Interviewer: The target is the bacterial Hypoxic response protein 1: MSVGRICIREVDVIGPDESARVAASRMHARKVGTLIVVDQSMTPVGLVTDRDLTIRVLAEGKDAHRTTVRQIMSAAPSTVQEDTSIEDALAIMRSGTFRRLPVVDEDDQLVGILSLDDILELLAEEFSEIGWLLKQEEPGSLGERWQSGVGPEA

The starting minibinder is: DSEEEIERKKKLAKILRASITEKLEVLPERIGEGRIEATLNILEAVLYTLSPDDFTALFIRQYENFIKYSDVFPELVELYKEYMAAFEANQ

Modelled complex:
């Protein structure tokens, strides 16, 4: 299973010379906690998170309008390619304590983002499909008992 | 992460892989042999490489999706219980 099959292709980005205030506003408007910092060629040059804003702007008492993303970002992020295995991507996430990795093409241009949440969502979907198939193969009328697809909480 | 917690995760991952592999023996042609193996490899990589706190936080968010078929996969319920107990002990 490769990164390209599960990465999110609509990625929220920001330039390194944009302000921390713009980064915070974009995170809020887009409902995301991470922006990929890209240069004019769309090459990832950093990551900036809501935690970075809290620690490196708010806690340090910096002016969010005058502080740039370049000043607070984690520079030179580890990246993966679309054909990178999920196992290798997880090893990279663990080694650098990253929860998200930019996905790039052969020209180092951003094509997506991979997160731990997406990997676990994939696992949950796979186990749900396998579980459904196993119930359909059981002897008797198990599939007919649950045709509505409504659980006890529905 | 303590070495005891890491060894428990490895033991649980091996038990879970063996049980799921046995249950899926009758289905591999319907799901695709490579898909099943890739799914199990990713699960093991998650269990081996993530800290207990990171895995627990993500697993709780997906809990309803993981336990939807808990009567088929009781090992997932036991995995959840192990991780919740570790999470509560570390608060």
């Amino acid at each position: 299973m490769s990164v390209g099959r599960i990465c999110i292709r609509e990625v929220d980005v920001i330039g390194p010379d944009e302000s921390a205030r713009v980064a915070a506003s974009r995170m809020h408007a887009r409902k995301v906690g991470t922006l990929i910092v890209v240069d004019q060629s769309m090459t990832p040059v950093g990551l900036v998170t809501d935690r970075d804003l809290t620690i490196r702007v708010l806690a340090e008492g910096k002016d969010a309008h005058r502080t740039t993303v370049r000043q607070i970002m984690s520079a030179a992020p580890s990246t993966v390619q679309e054909d990178t295995s999920i196992e290798d991507a997880l090893a990279i996430m663990r080694s650098g304590t990253f929860r998200r990795l930019p996905v790039v093409d052969e020209d180092d241009q951003l094509v997506g983002i991979l997160s731990l949440d997406d990997i676990l969502e994939l696992l949950a979907e796979e186990f749900s499909e396998i579980g459904w198939l196993l119930k359909q193969e059981e002897p008797g009328s198990l599939g007919e008992r649950w045709q509505s697809g409504v659980g006890p909480e529905a | 992460d303590s070495e005891e917690e890491i060894e428990r995760k490895k033991k649980l991952a091996k038990i879970l892989r063996a049980s799921i592999t046995e249950k899926l023996e009758v289905l591999p042609e319907r799901i695709g042999e490579g898909r099943i193996e890739a799914t199990l490899n990713i699960l093991e990589a998650v269990l081996y490489t993530l800290s207990p706190d990171d895995f627990t936080a993500l697993f709780i968010r997906q809990y309803e999706n993981f336990i939807k078929y808990s009567d088929v996969f009781p090992e997932l319920v036991e995995l959840y219980k192990e991780y919740m107990a570790a999470f509560e002990a570390n608060q």

Designer: Every structure and effect on binding here is computed from a model of the interface, not measured.

Interviewer: What does Thr39→Phe do? This threonine in the binder's second helix rests against target Glu126.

Designer: Computed binding holds level, so the starting design remains the reference. The ring adds target Leu123, Phe127 and Ile130, but binder Ile20 and Leu43 lose Phe127. The gains and losses may cancel.

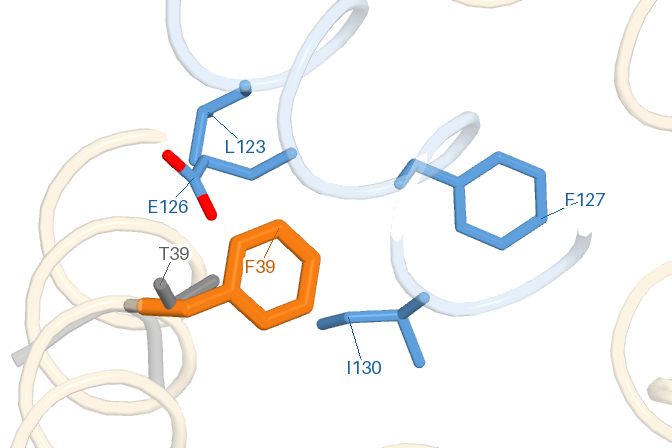
Thr39→Phe beside target Leu123, Glu126, Phe127 and Ile130, with the old side chain gray, the new one orange and target residues blue. Throughout, dashed lines are the polar contacts of just the one model drawn; the discussion ignores those that don't recur across predictions.

Interviewer: And Arg30→Gln, at a loop arginine that forms a salt bridge with target Glu137?

Designer: The calculation is indifferent, and arginine stays. Glutamine only grazes Glu137, which suggests the salt bridge contributes little.

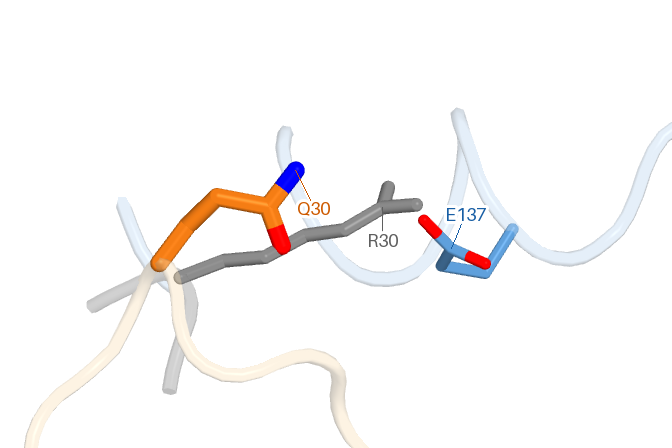
Arg30→Gln near target Glu137.

Interviewer: Phe73, in the binder's fourth helix, lies against target Phe127, Ile130, Gly131 and Leu134. What about Phe73→Leu?

Designer: Computed binding goes up sharply, and this variant becomes the reference. Leucine keeps Ile130 and Leu134, the binder shifts, and its Thr39 gains a hydrogen bond to target Glu126. A smaller side chain that is still hydrophobic probably lets the helices settle better.

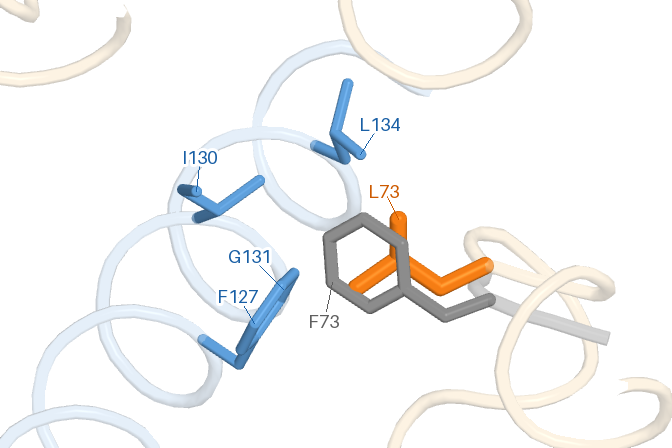
Phe73→Leu with target Phe127, Ile130, Gly131 and Leu134.

Interviewer: How does Leu50→Met + Asn65→Asp + Tyr69→Glu fare? Loop residue Leu50 touches target Leu116. In the third helix, Asn65 hydrogen-bonds to the backbone of target Ala124, and Tyr69 covers target Ser128, Gly131, Trp132 and Lys135.

Designer: It is strongly disfavored by the calculation, with no reliable placement of the binder. Two new negative charges facing an already acidic target helix could be responsible, but the three effects can't be separated.

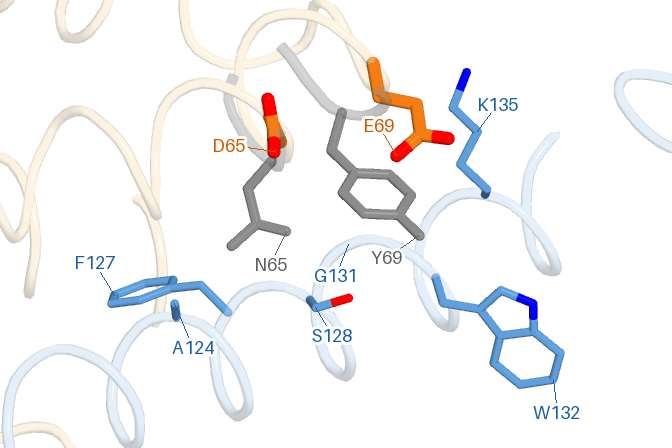
Tyr69→Glu and Asn65→Asp, overlaid on the earlier pose, with target Ala124, Ser128, Trp132 and Lys135.

Interviewer: What about Val26→Pro + Asp71→Pro + Pro74→Gln? Loop residue Val26 and fourth-helix Pro74 have no lasting target contact. Asp71 pairs with target Lys135 but sits near the like-charged Glu138.

Designer: The calculation favors it, and all three mutations enter the reference. Pro26 brushes target Arg145, Pro71 brushes Trp146, and Gln74 stays clear. The pose moves again, bringing binder Leu24 and Ile31 onto target Leu134, and Thr39 onto Ile130. That hydrophobic packing may help, though no single mutation can take the credit.

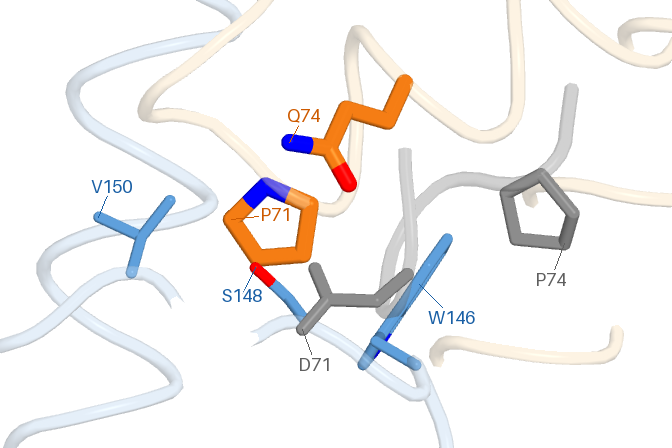
Asp71→Pro and Pro74→Gln, with the old binder overlaid on the new pose, near target Trp146, Ser148 and Val150.

Interviewer: Leu76, also in the fourth helix, touches target Phe127. Does Leu76→Ile matter?

Designer: Computed binding is essentially unchanged, so leucine stays. Isoleucine reaches the same ring, and either hydrophobic shape seems to serve.

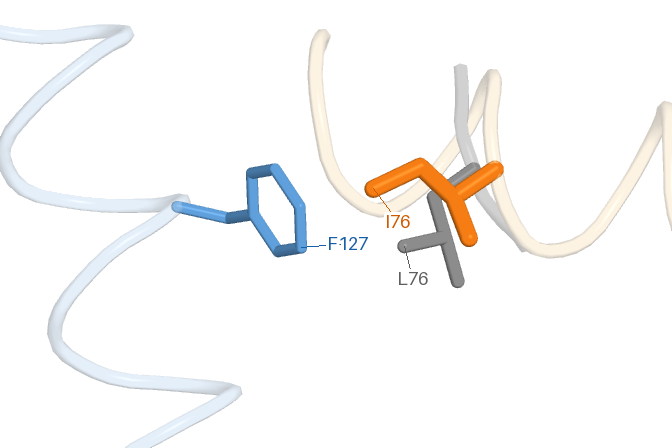
Leu76→Ile against target Phe127.

Interviewer: And Leu50→Asn, with that leucine now against target Leu120?

Designer: Computed binding falls steeply, and the model finds no convincing pose. A polar amide is probably a poor partner for this hydrophobic patch.

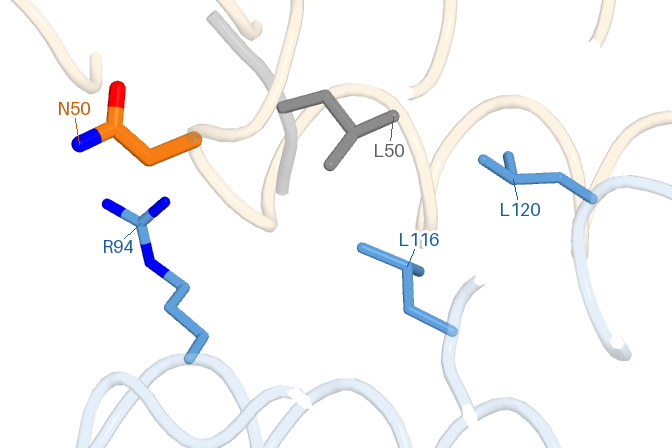
Leu50→Asn with target Arg94, Leu116 and Leu120.

Interviewer: Take Phe59→Tyr + Phe66→Tyr + Pro71→Glu. In the third helix, Phe59 meets target Leu120, Leu123 and Ala124, and Phe66 meets Ala124 and Glu125. Pro71 skims target Trp146.

Designer: The calculation heavily disfavors it. Tyr59 has no stable target contact, Tyr66 only grazes Glu125 and Ser128, and Glu71 lies near target Glu138. A hydroxyl at a hydrophobic site and charge repulsion are both plausible causes, but neither is isolated.

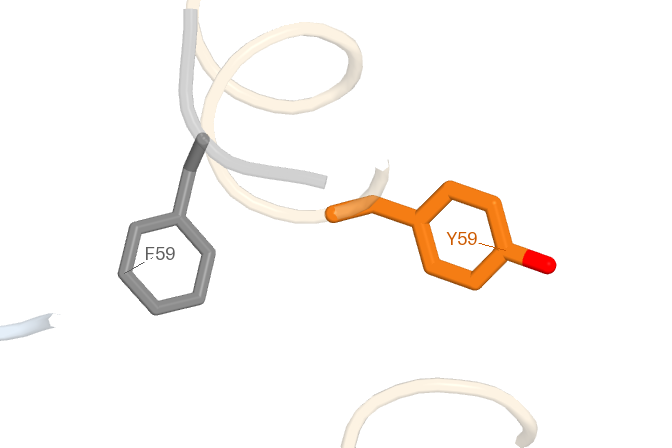
Phe59→Tyr, with the old binder overlaid on the new pose and no target residue close enough to draw.

Interviewer: What of Lys23→Arg? This first-helix lysine leans on target Trp146 and has a backbone hydrogen bond with Arg145.

Designer: Computed binding hardly moves, and lysine is retained. Arginine makes no persistent contact, so those interactions look dispensable.

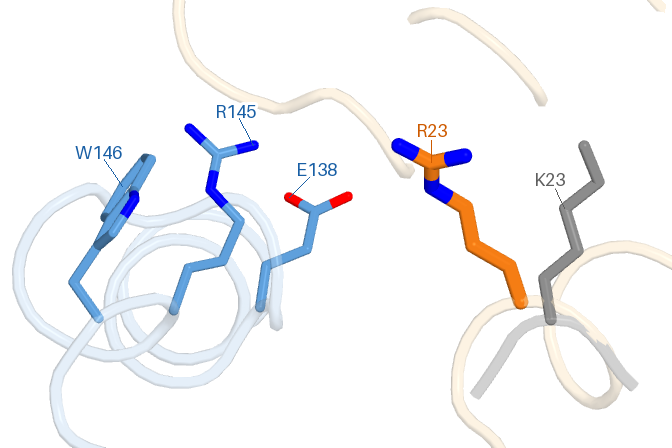
Lys23→Arg near target Glu138, Arg145 and Trp146.

Interviewer: Ile20, in the same helix, only grazes target Phe127. What happens with Ile20→Thr?

Designer: It is strongly disfavored by the calculation, with no dependable pose. So light a contact doesn't explain that. Isoleucine may support the binder's own core.

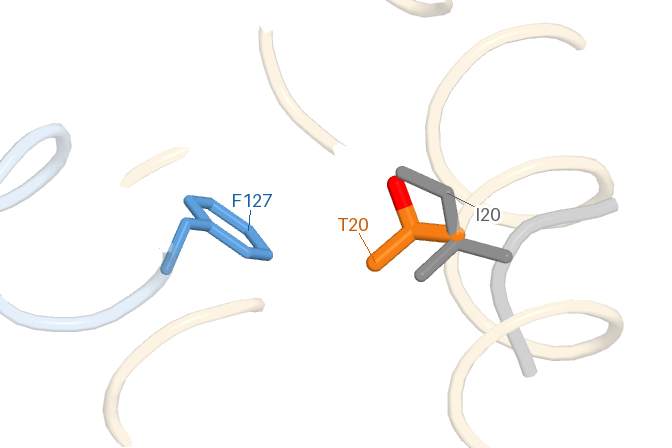
Ile20→Thr near target Phe127.

Interviewer: And Leu40→Met, where the second helix meets target Phe127?

Designer: The calculation rates them about equally, so leucine remains. Methionine keeps Phe127, though binder Thr39 loses target Ile130. Another flexible hydrophobic side chain apparently fits.

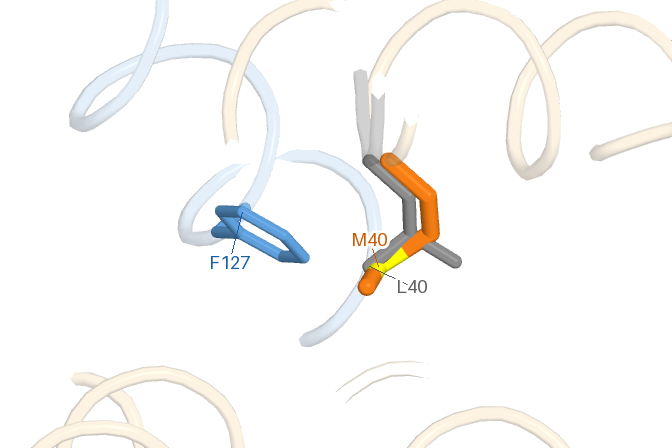
Leu40→Met against target Phe127.

Interviewer: Consider Arg35→Asn + Leu43→Asp + Gln74→Leu. In the second helix, Arg35 forms salt bridges with target Glu126 and Glu129, and Leu43 sits on Leu123 and Phe127. Gln74 has no regular contact.

Designer: Computed binding goes far down, and the binder can't be placed with confidence. Burying aspartate against hydrophobic residues is a likely cost, as is losing the salt bridges, but their shares are unknown.

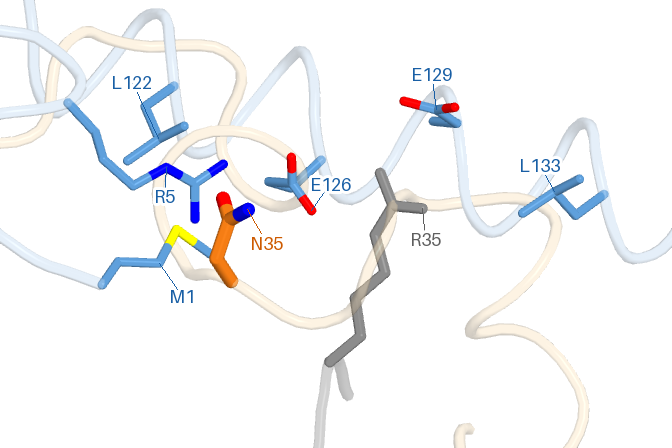
Arg35→Asn, overlaid on the earlier pose, with target Leu122, Glu126, Glu129 and Leu133.

Interviewer: Leu73 now touches target Ala124 and Phe127. How about Leu73→His?

Designer: The calculation disfavors it by a wide margin and gives no trustworthy pose. Taken with the phenylalanine comparison, this suggests the site prefers a compact nonpolar side chain to a ring, particularly a polar one.

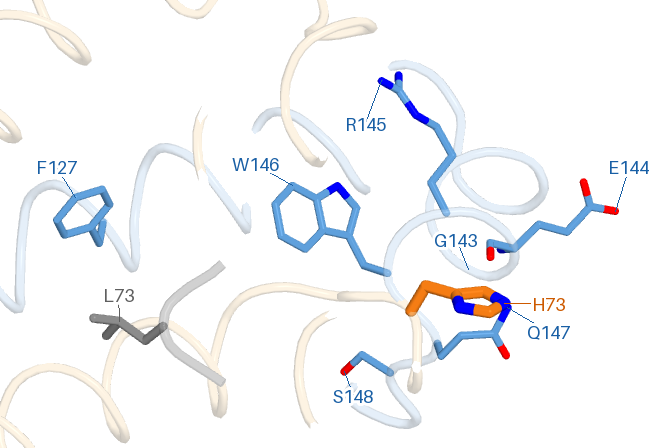
Leu73→His, overlaid on the earlier pose, with target Phe127, Arg145, Trp146 and Gln147.

Interviewer: And Ala45→Val? This second-helix alanine sits against target Glu87 and Leu90.

Designer: Computed binding drops a long way. Valine touches the same residues, so the contacts alone don't account for it. Its branched side chain may crowd a tight spot or suit the helix less well.

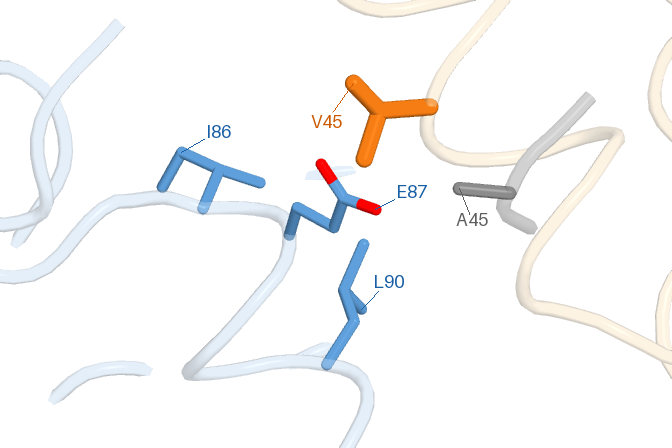
Ala45→Val with target Ile86, Glu87 and Leu90.

Interviewer: Further along that helix, Tyr48 brushes target Arg94. What does Tyr48→Glu do?

Designer: Computed binding goes up, and the variant becomes the reference. Glutamate also just brushes Arg94, while binder Phe66 gains target Ser128. A negative charge near arginine may help, but no salt bridge appears, so the reason is uncertain.

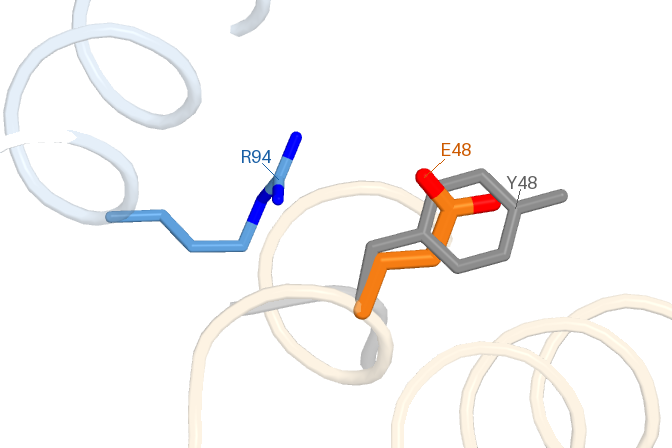
Tyr48→Glu near target Arg94.

Interviewer: What about Phe66→Lys, with the ring lying along target Ala124, Glu125 and Ser128?

Designer: It is neutral in the calculation, and phenylalanine stays. Lysine's long chain covers the same residues, so an aromatic ring seems unnecessary on this partly polar surface.

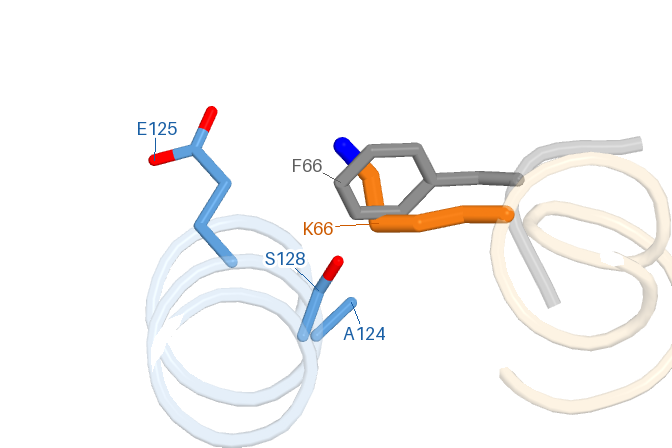
Phe66→Lys with target Ala124, Glu125 and Ser128.

Interviewer: And Glu25→Gln, at a loop residue that lightly touches target Leu142 and Arg145?

Designer: Computed binding stays about where it is, and glutamate is kept. Glutamine has no lasting contact, consistent with a peripheral position.

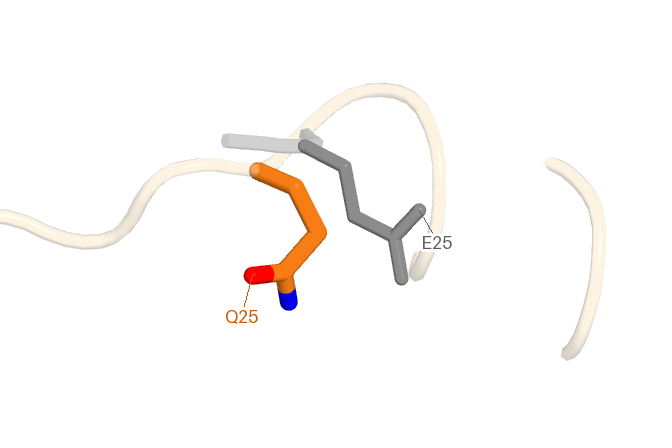
Glu25→Gln, with no target residue close enough to draw.

Interviewer: Which design comes out best overall?

Designer: The one carrying Val26→Pro + Tyr48→Glu + Asp71→Pro + Phe73→Leu + Pro74→Gln. Its computed binding is far above the starting design's, and its interface is predicted with confidence. Its sequence is: DSEEEIERKKKLAKILRASITEKLEPLPERIGEGRIEATLNILEAVLETLSPDDFTALFIRQYENFIKYSPVLQELVELYKEYMAAFEANQ

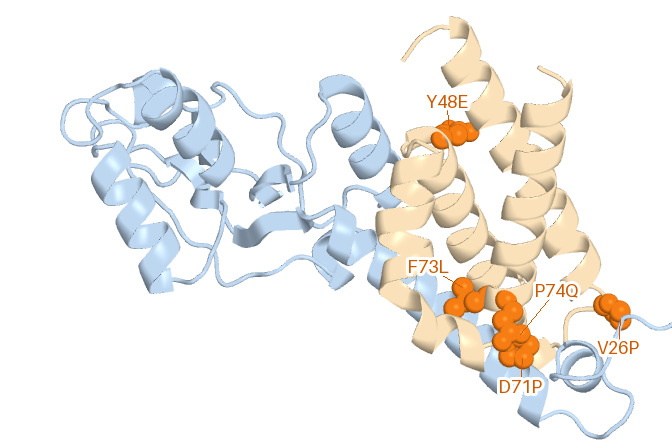
The whole final complex, with the target pale blue, the binder pale orange and side chains that differ from the start as orange spheres.

Interviewer: So what does this target want from a binder?

Designer: The predictions favor hydrophobic cover for target Leu90, Leu116, Leu120, Leu123, Phe127 and Ile130. Binder Ile42, Leu43, Val46, Leu50 and Phe59 supply much of it, while Leu40, Leu73 and Leu76 gather around Phe127. Single mutations support a compact aliphatic residue at binder position 73, a nonpolar one at 50, alanine at 45 and isoleucine at 20.

At the rim, the calculation prefers glutamate to tyrosine at binder position 48, near target Arg94. Binder Arg35 pairs with target Glu126, though its value isn't tested alone. Binder positions 23, 25, 30, 39 and 66 tolerate the alternatives tried, and 40 and 76 accept similar hydrophobic residues.

The predictions argue against polar side chains at binder positions 20, 50 and 73, and against extra bulk at 45. Less certainly, since the evidence comes from combined mutations, they discourage new acidic residues facing the target's hydrophobic patch or its glutamates.